The target was a dynein light chain from Stramenopiles.

Target sequence: MADDLQSSEELAFVAEEVDRIIVVSIDACLKDEMYDERKVAHWVDAICDAILKQLSELRKPLKYIVSCMIMQKNGAGVHASVSCHWDTVTDGAHVVKWPSDKHKDHNRSMYCIVTVGGLSF

Starting minibinder sequence: NDDREEILEKARRALEELAKDDDDDRDSISISFRLASGGGGENGIRGALKITLYDPDDDDRERLLALMLPFIQIYLAILEAVAEEERRRRRRR

Co-folded model of the target and the binder:
């Protein structure tokens, strides 16, 4: 249903715009990079900061929880299934796994999982 | 594994520091980890995790703290699933 796209989208957690913010922020830091133990702590910091900056520019009456995990892919083919539970008291939450299933061969050295939750106050 | 315990302990310390600090100027509260387990080498879990709560304030501090733990638990479950898969692959062949 698209009956309230104007005002409600301006004030609410909208998963599609959050998804774009997350993907742009991950790409800005990790695109064309290989896992590097010396940089990984910096990357999680930079991704979280970039996400917050863009979320704050939406100027919504929301507070945010942002989390970012980067893990090295090992040669044994270890991978994790991500299943997130949304029964927290939030106005919305969104998870992105990078690289996506469509682009999984664009980076074979690492993966990144970002979660954003929004709370109204 | 060791990464799970470290994440829980850092989360508890961050919550304790938030409870002691009445400073309204704080822009964020975060925990950060280096992820390393599995006994080293190429087969271990390596990475980093950061969890950040942005724009906390005194009136909602207890509510925000209660919400931070479920997000930590999601990552603990992911780390456990990755560690279990790694153990299964090592035992085969």
């Amino acid at each position: 249903m698209a009956d309230d796209l104007q005002s409600s989208e301006e004030l609410a957690f909208v998963a599609e715009e959050v998804d774009r913010i997350i993907v742009v922020s991950i790409d800005a830091c990790l695109k064309d990079e290989m896992y590097d133990e010396r940089k990984v702590a910096h990357w999680v910091d930079a991704i979280c900061d970039a996400i917050l900056k863009q979320l704050s520019e939406l100027r919504k009456p929301l507070k945010y929880i942002v989390s970012c995990m980067i893990m090295q892919k090992n040669g044994a083919g270890v991978h994790a299934s991500v299943s997130c539970h949304w029964d927290t008291v939030t106005d919305g939450a969104h998870v992105v796994k990078w690289p996506s299933d469509k682009h999984k061969d664009h980076n074979r050295s690492m993966y990144c999982i970002v979660t954003v939750g929004g709370l109204s106050f | 594994n060791d990464d799970r315990e470290e994440i829980l302990e850092k989360a508890r310390r961050a919550l304790e520091e938030l409870a002691k600090d009445d400073d309204d100027d704080r822009d964020s509260i975060s925990i950060s980890f280096r992820l390393a387990s599995g006994g080293g080498g190429e087969n271990g879990i390596r990475g980093a995790l950061k969890i950040t709560l942005y724009d906390p304030d005194d009136d909602d501090r207890e509510r925000l703290l209660a919400l931070m733990l479920p997000f930590i638990q999601i990552y603990l479950a992911i780390l456990e699933a990755v560690a279990e898969e790694e153990r299964r692959r090592r035992r085969r062949r």

All structures and binding effects were predicted by computation, and none was measured.

The first trial swapped E to M at position 86, where the binder's second helix hydrogen-bonded to target N74 and touched V78. Modelled with the target, the variant seemed no different as a binder, so the starting design remained the current lead. Methionine only grazed N74, which suggests that the lost contacts had contributed little.

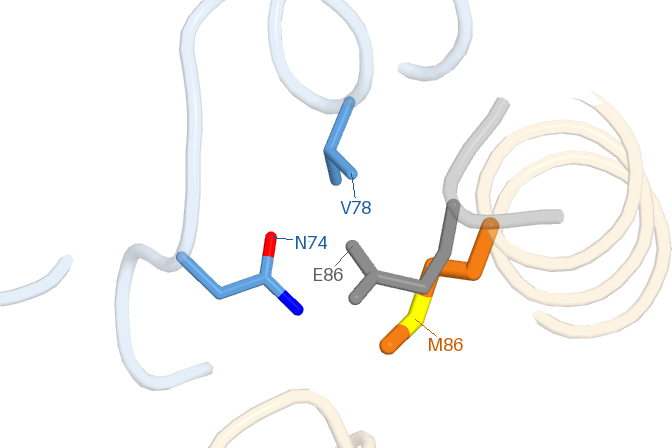
E to M at position 86, with the old side chain in gray, the new in orange, and target N74 and V78 in blue. In every panel, a dashed line is a polar contact in that particular model; the description keeps to bonds found in a majority of the models.

The second trial swapped T to V at position 52, L to A at 53 and D to S at 60. In the binder's second strand, T52 paired with the backbone of target V66, and L53 touched target I65; the loop residue D60 grazed target K63 and F121. With these swaps, the binder was predicted to bind more tightly and became the current lead. V52 kept the pairing and added target C48 and L52, S60 settled against K63 and F121, and A53 made little contact. The added packing may have outweighed the loss of leucine, though no swap was tested alone.

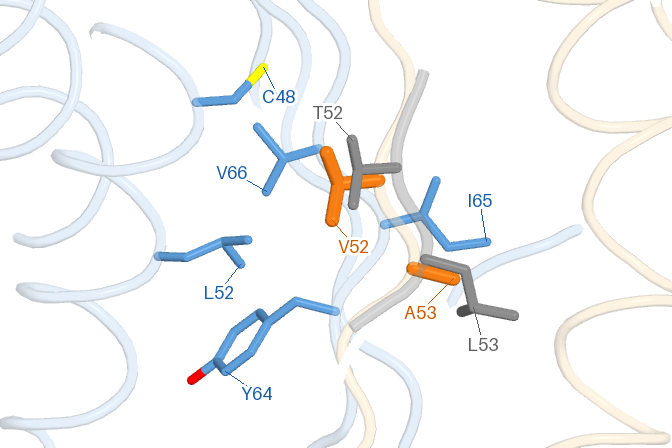
T to V at position 52 and L to A at 53, with target C48, L52, Y64, I65 and V66.

The third trial swapped L to K at position 35, D to E at 55 and R to K at 90. The old residues respectively touched target M69 and M71, formed a salt bridge with K63, and brushed N74. Predicted affinity trailed far behind that of the current lead. Neither lysine found a steady partner, and binder positions 55 and 59 both lost their bridges to K63. Losing hydrophobic contact and charge pairing together probably explains the drop.

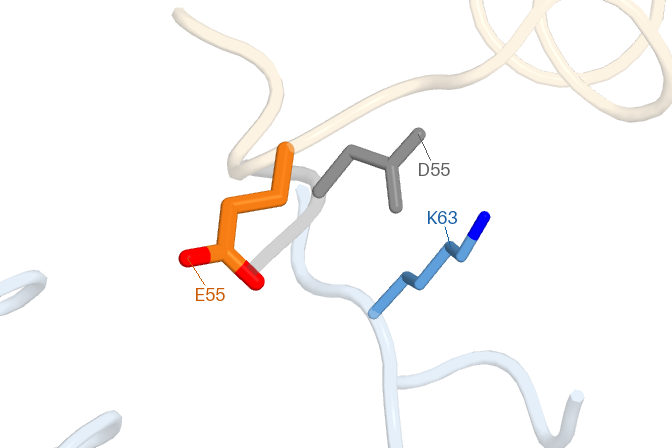
D to E at position 55, with target K63.

The fourth trial swapped R to E at position 46, a second-strand residue that touched target Y35 and paired with the backbone of Q72. The binder's predicted hold was stronger, and this became the current lead. Glutamate kept both contacts and hydrogen-bonded to Y35, while binder R26 reached target D49 and L52, and binder F33 reached target M69. These gains perhaps offset losses nearby and repulsion from target E37.

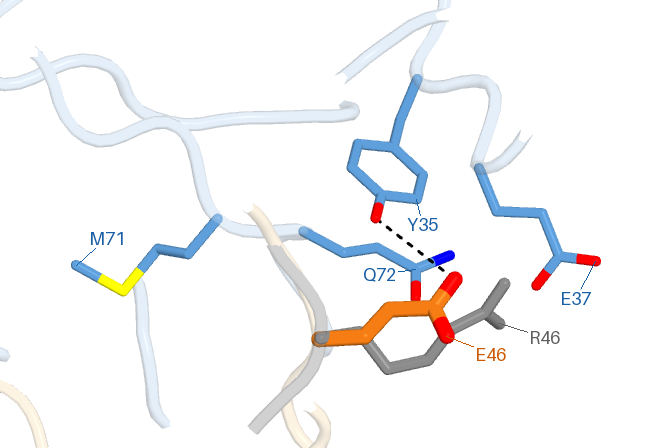
R to E at position 46, with target Y35, E37, M71 and Q72.

The fifth trial swapped F to D at position 71, where the second helix rested against target I65, W86 and T115. This form was predicted to grip far less tightly, and no reliable bound arrangement emerged. Burying a charge in a largely nonpolar site strips it of water, a likely cost on top of losing the ring.

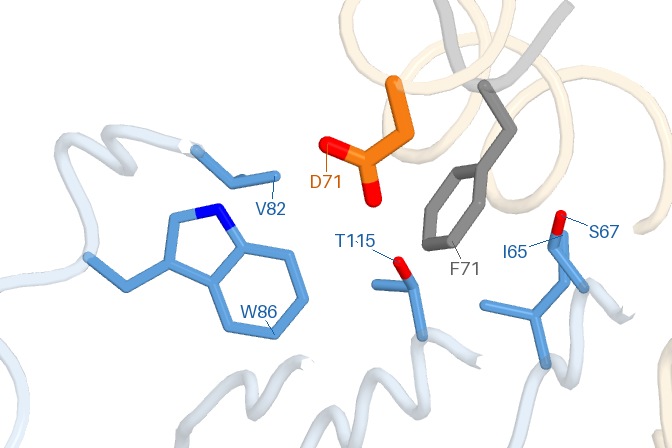
F to D at position 71, with target I65, W86 and T115.

The sixth trial combined F to D at position 71 with E to P at 46 and D to Y at 57. Binder F71 lay against target I65, W86 and T115, E46 bonded to target Y35 and Q72, and D57 bridged to target K63. Together the swaps severely compromised predicted affinity. P46 kept the Q72 backbone bond but not the Y35 bond, Y57 grazed target P61, and D71 scarcely reached target I65 and S67. Given the preceding trial, aspartate was probably a major cause.

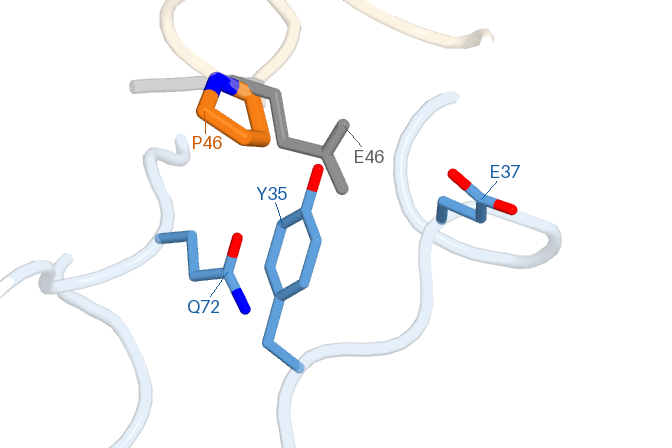
E to P at position 46, with target Y35, E37 and Q72.

The seventh trial swapped I to M at position 74, a helix residue touching target W86. The modelled variant seemed to bind about as well, and the current lead stood. Methionine reached target V89 and T90 instead, apparently an even trade of contacts.

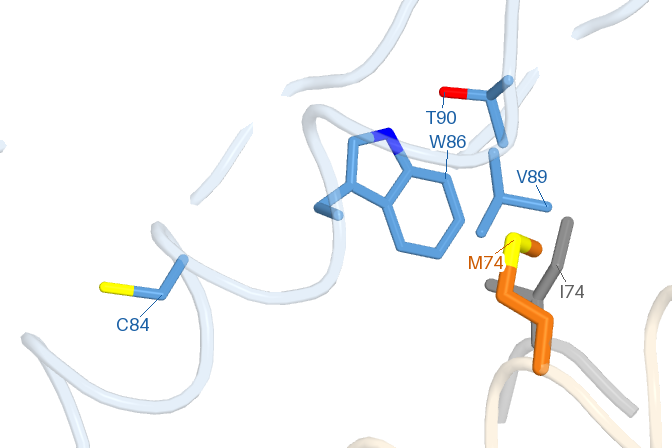
I to M at position 74, with target C84, W86, V89 and T90.

The eighth trial swapped Y to L at position 54, where the second strand touched target L52, S56 and Y64 and paired with the Y64 backbone. With leucine in place, the binder was predicted to bind more loosely. Only the L52 contact survived, suggesting that the broad ring helped seat this end of the strand.

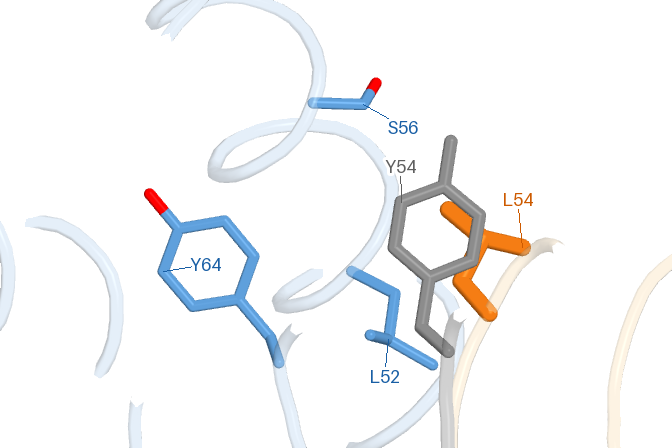
Y to L at position 54, with target L52, S56 and Y64.

The ninth trial swapped E to P at position 46, D to T at 59 and E to A at 86. The old residues respectively bonded to target Y35 and Q72, bridged to K63, and brushed N74. Computed affinity fell below that of the current lead. P46 lost the Y35 hydrogen bond, T59 replaced the salt bridge with a hydrogen bond, and A86 grazed target A76. Weaker polar contacts may have contributed, as may the lost contacts of binder R26 and F33.

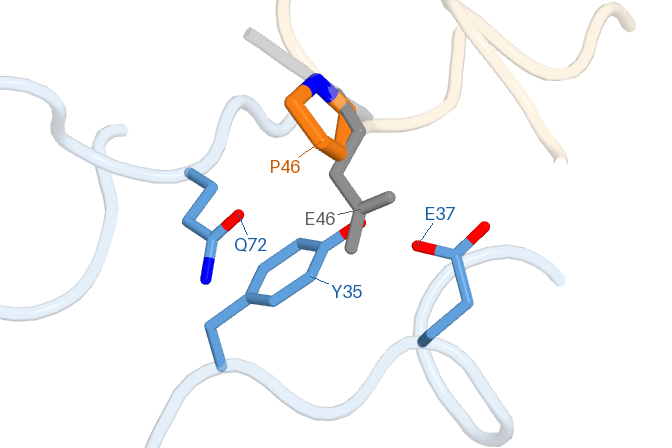
E to P at position 46, beside target Y35, E37 and Q72.

The tenth trial swapped I to V at position 51, D to Y at 57 and A to E at 81. Binder I51 touched target S67, D57 bridged to target K63, and A81 had no steady partner. The predicted hold was stronger, making this the current lead. V51 still touched S67, Y57 lay against target P61 and bonded to the backbone of K60, and E81 skimmed target A80 and S81. Binder S60 and Y75 also gained bonds to the target backbone. A better-seated loop is a plausible reason, but the credit cannot be divided among the swaps.

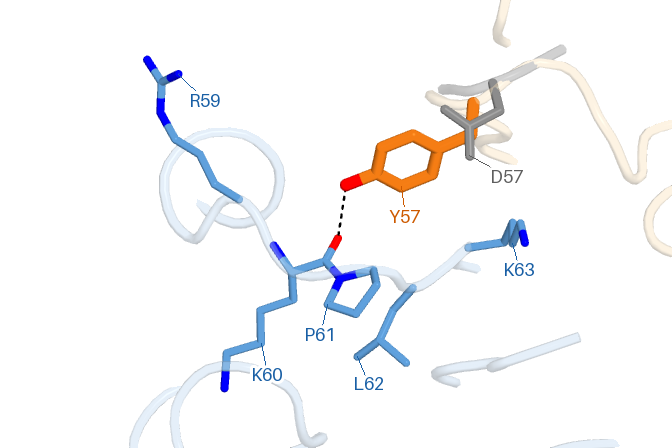
D to Y at position 57, with target K60, P61 and K63.

The eleventh trial swapped F to W at position 33, D to Q at 59 and R to Y at 63. The old residues respectively touched target M69, bridged to K63, and touched F121. This form was expected to grip far less tightly. Tryptophan covered target M69 and M71, but Q59 and Y63 lost steady contact. Loosening around K63 and F121 probably outweighed any gain.

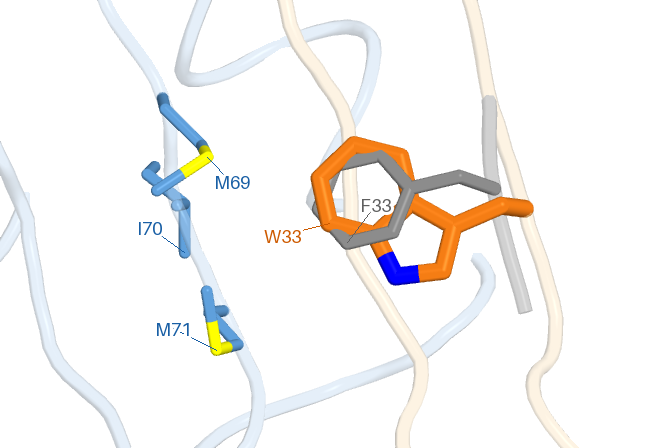
F to W at position 33, with target M69, I70 and M71.

The twelfth trial again swapped F to D at position 71, whose ring now touched target I65, W86, V89, T90 and T115. The swap reduced predicted affinity. Aspartate hydrogen-bonded to W86, apparently a poor substitute for broad nonpolar packing.

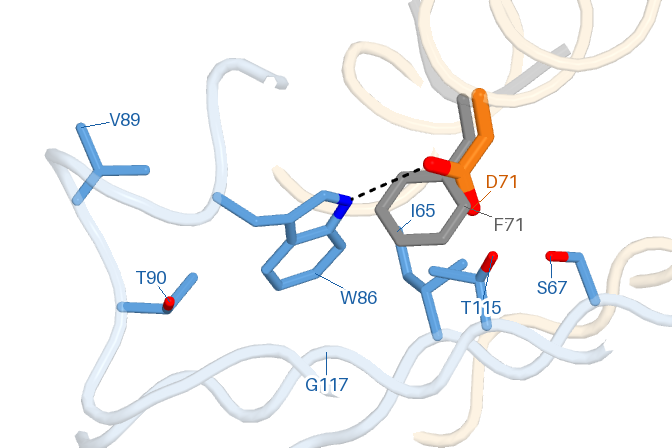
F to D at position 71, with target I65, W86, V89, T90 and T115.

The thirteenth trial swapped R to N at position 34, E to R at 46 and I to V at 78. The old residues respectively bridged to target E37, bonded to Y35 and Q72, and touched I113. The modelled variant seemed no different as a binder, and the current lead was kept. N34 lost contact, R46 retained only its Q72 backbone bond, and binder V78 met target M69 and V82. Relief of the repulsion near E37 may have balanced the losses.

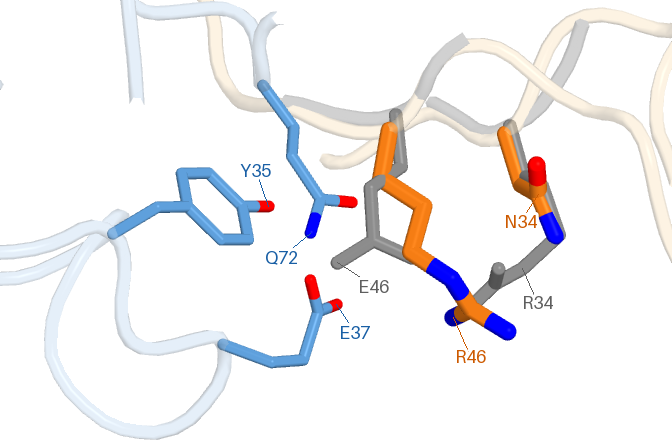
E to R at position 46 and R to N at 34, with target Y35, E37 and Q72.

The fourteenth trial swapped A to L at position 48, Y to I at 54 and L to W at 64. Binder A48 faced target V40 and V44 and paired with I70, Y54 covered target L52, S56 and Y64, and L64 touched target K63, I65 and F121. Once altered, the binder was predicted to bind far more loosely, and it could not be placed with confidence. Crowding at 48 or 64 and loss of the ring at 54 are all possible causes.

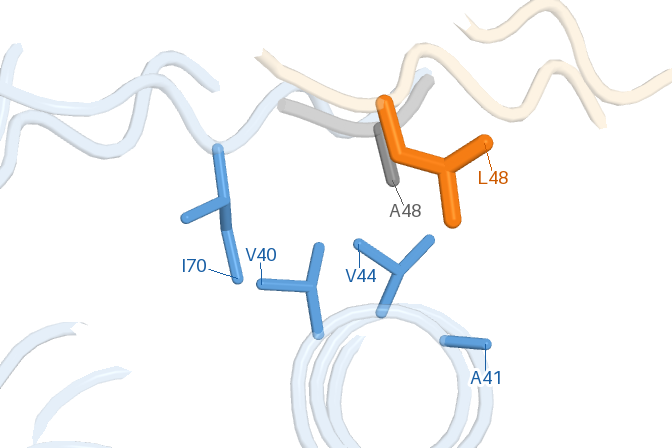
A to L at position 48, with target V40, A41, V44 and I70.

The fifteenth trial swapped E to M at position 46, L to H at 49 and K to V at 50. Binder E46 bonded to target Y35 and Q72, L49 touched target M69, and K50 lay along target V44 and C48, bridging to D45 and pairing with C68. Predicted affinity fell far short of the current lead's. No dependable complex was available to explain this, though the new side chains could preserve neither the Y35 bond nor the D45 bridge.

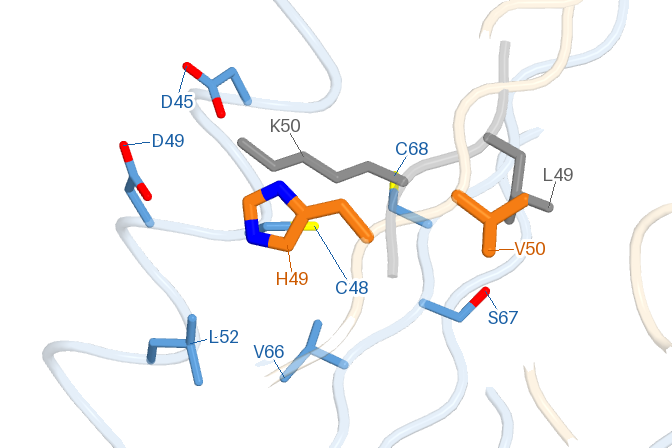
K to V at position 50 and L to H at 49, with target D45, C48, S67 and C68.

The sixteenth trial swapped V to A at position 51, E to D at 81 and E to A at 85. The old residues respectively touched target S67, skimmed A80 and S81, and touched H79. The computed hold was weaker. D81 gained a hydrogen bond to target H85, but A51 hardly reached the target and A85 lost contact. The alanines may simply have been too short.

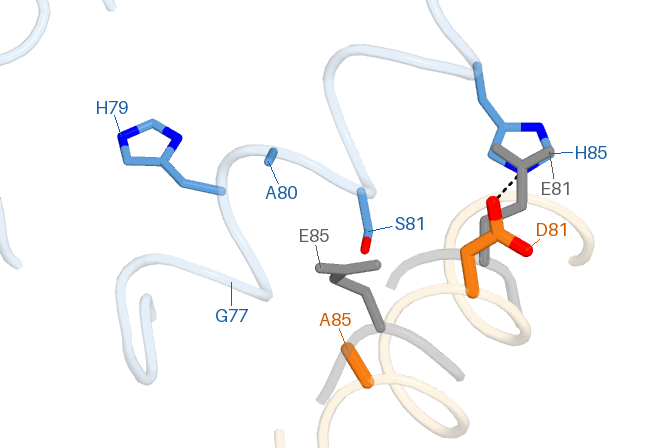
E to D at position 81 and E to A at 85, with target H79, A80, S81 and H85.

The seventeenth trial swapped Y to R at position 54, Y to F at 57 and E to M at 86. Binder Y54 covered target L52, S56 and Y64, Y57 engaged target K60 and P61, and E86 touched target A76. This form was predicted to grip less tightly. R54 kept its backbone pairing but packed only against L52, F57 touched target P61 and F121 without the K60 bond, and M86 grazed target N74. Losing the ring at 54 or the hydroxyl at 57 could account for the decline.

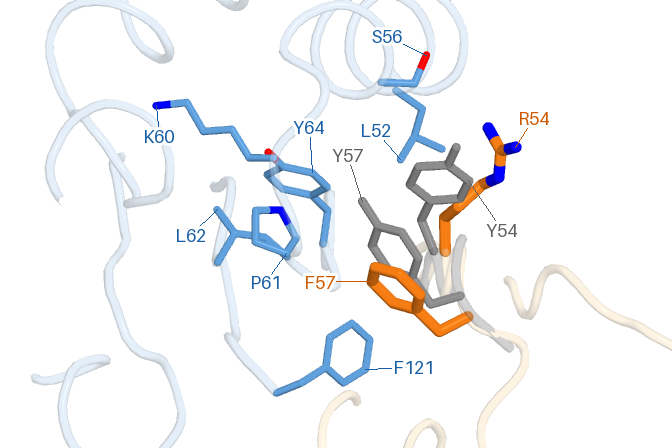
Y to R at position 54 and Y to F at 57, with target L52, S56, K60, P61, Y64 and F121.

The eighteenth trial swapped R to H at position 26, F to L at 33 and F to M at 71. Binder R26 touched target L52, F33 touched target M69, and F71 spanned target I65, W86, V89, T90 and T115. The swaps sharply lowered predicted affinity. H26 and L33 had no steady partners, and the new methionine kept only I65, suggesting that size and shape mattered as well as nonpolar character.

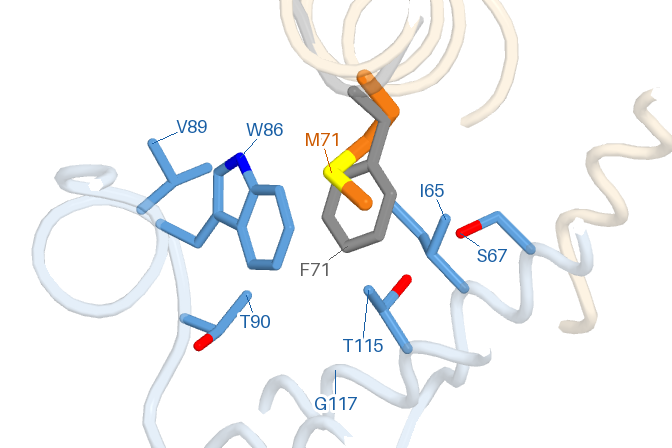
F to M at position 71, with target I65, W86, V89, T90 and T115.

The best design overall came from the tenth trial and also carried the swaps of the second and fourth. It was predicted to bind far better than the start, with a confidently modelled interface.

Final sequence: NDDREEILEKARRALEELAKDDDDDRDSISISFRLASGGGGENGIEGALKVVAYDPYDDSRERLLALMLPFIQIYLAILEEVAEEERRRRRRR

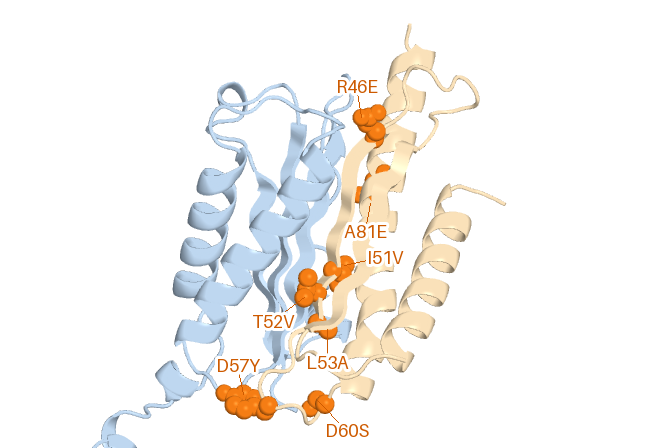
The final complex, with the target in pale blue, the binder in pale orange, and side chains that differ from the start as orange spheres.

For this target, the predictions favor a binder strand whose positions 46, 48, 50, 52 and 54 pair with the backbone of target Q72, I70, C68, V66 and Y64. Along it, they favor glutamate at 46 to bond with target Y35 and tyrosine at 54 for broad packing. Combined swaps lend less direct support to a small residue at 48, lysine at 50 facing target D45, and valines at 51 and 52.

In the following loop, the favored binder has tyrosine at 57, an acid at 59 facing target K63, and serine at 60. Its helix sets F71 against target I65 and W86, supported by nonpolar side chains at 64, 67, 78 and 79. Binder Y75 bonds to target S67 and T115, though it was never varied, and positions 74 and 86 tolerated methionine. The predictions disfavor aspartate at 71, loss of the ring at 54, and combinations that enlarge positions 48 and 64 or give up the salt bridges from 50 and 59.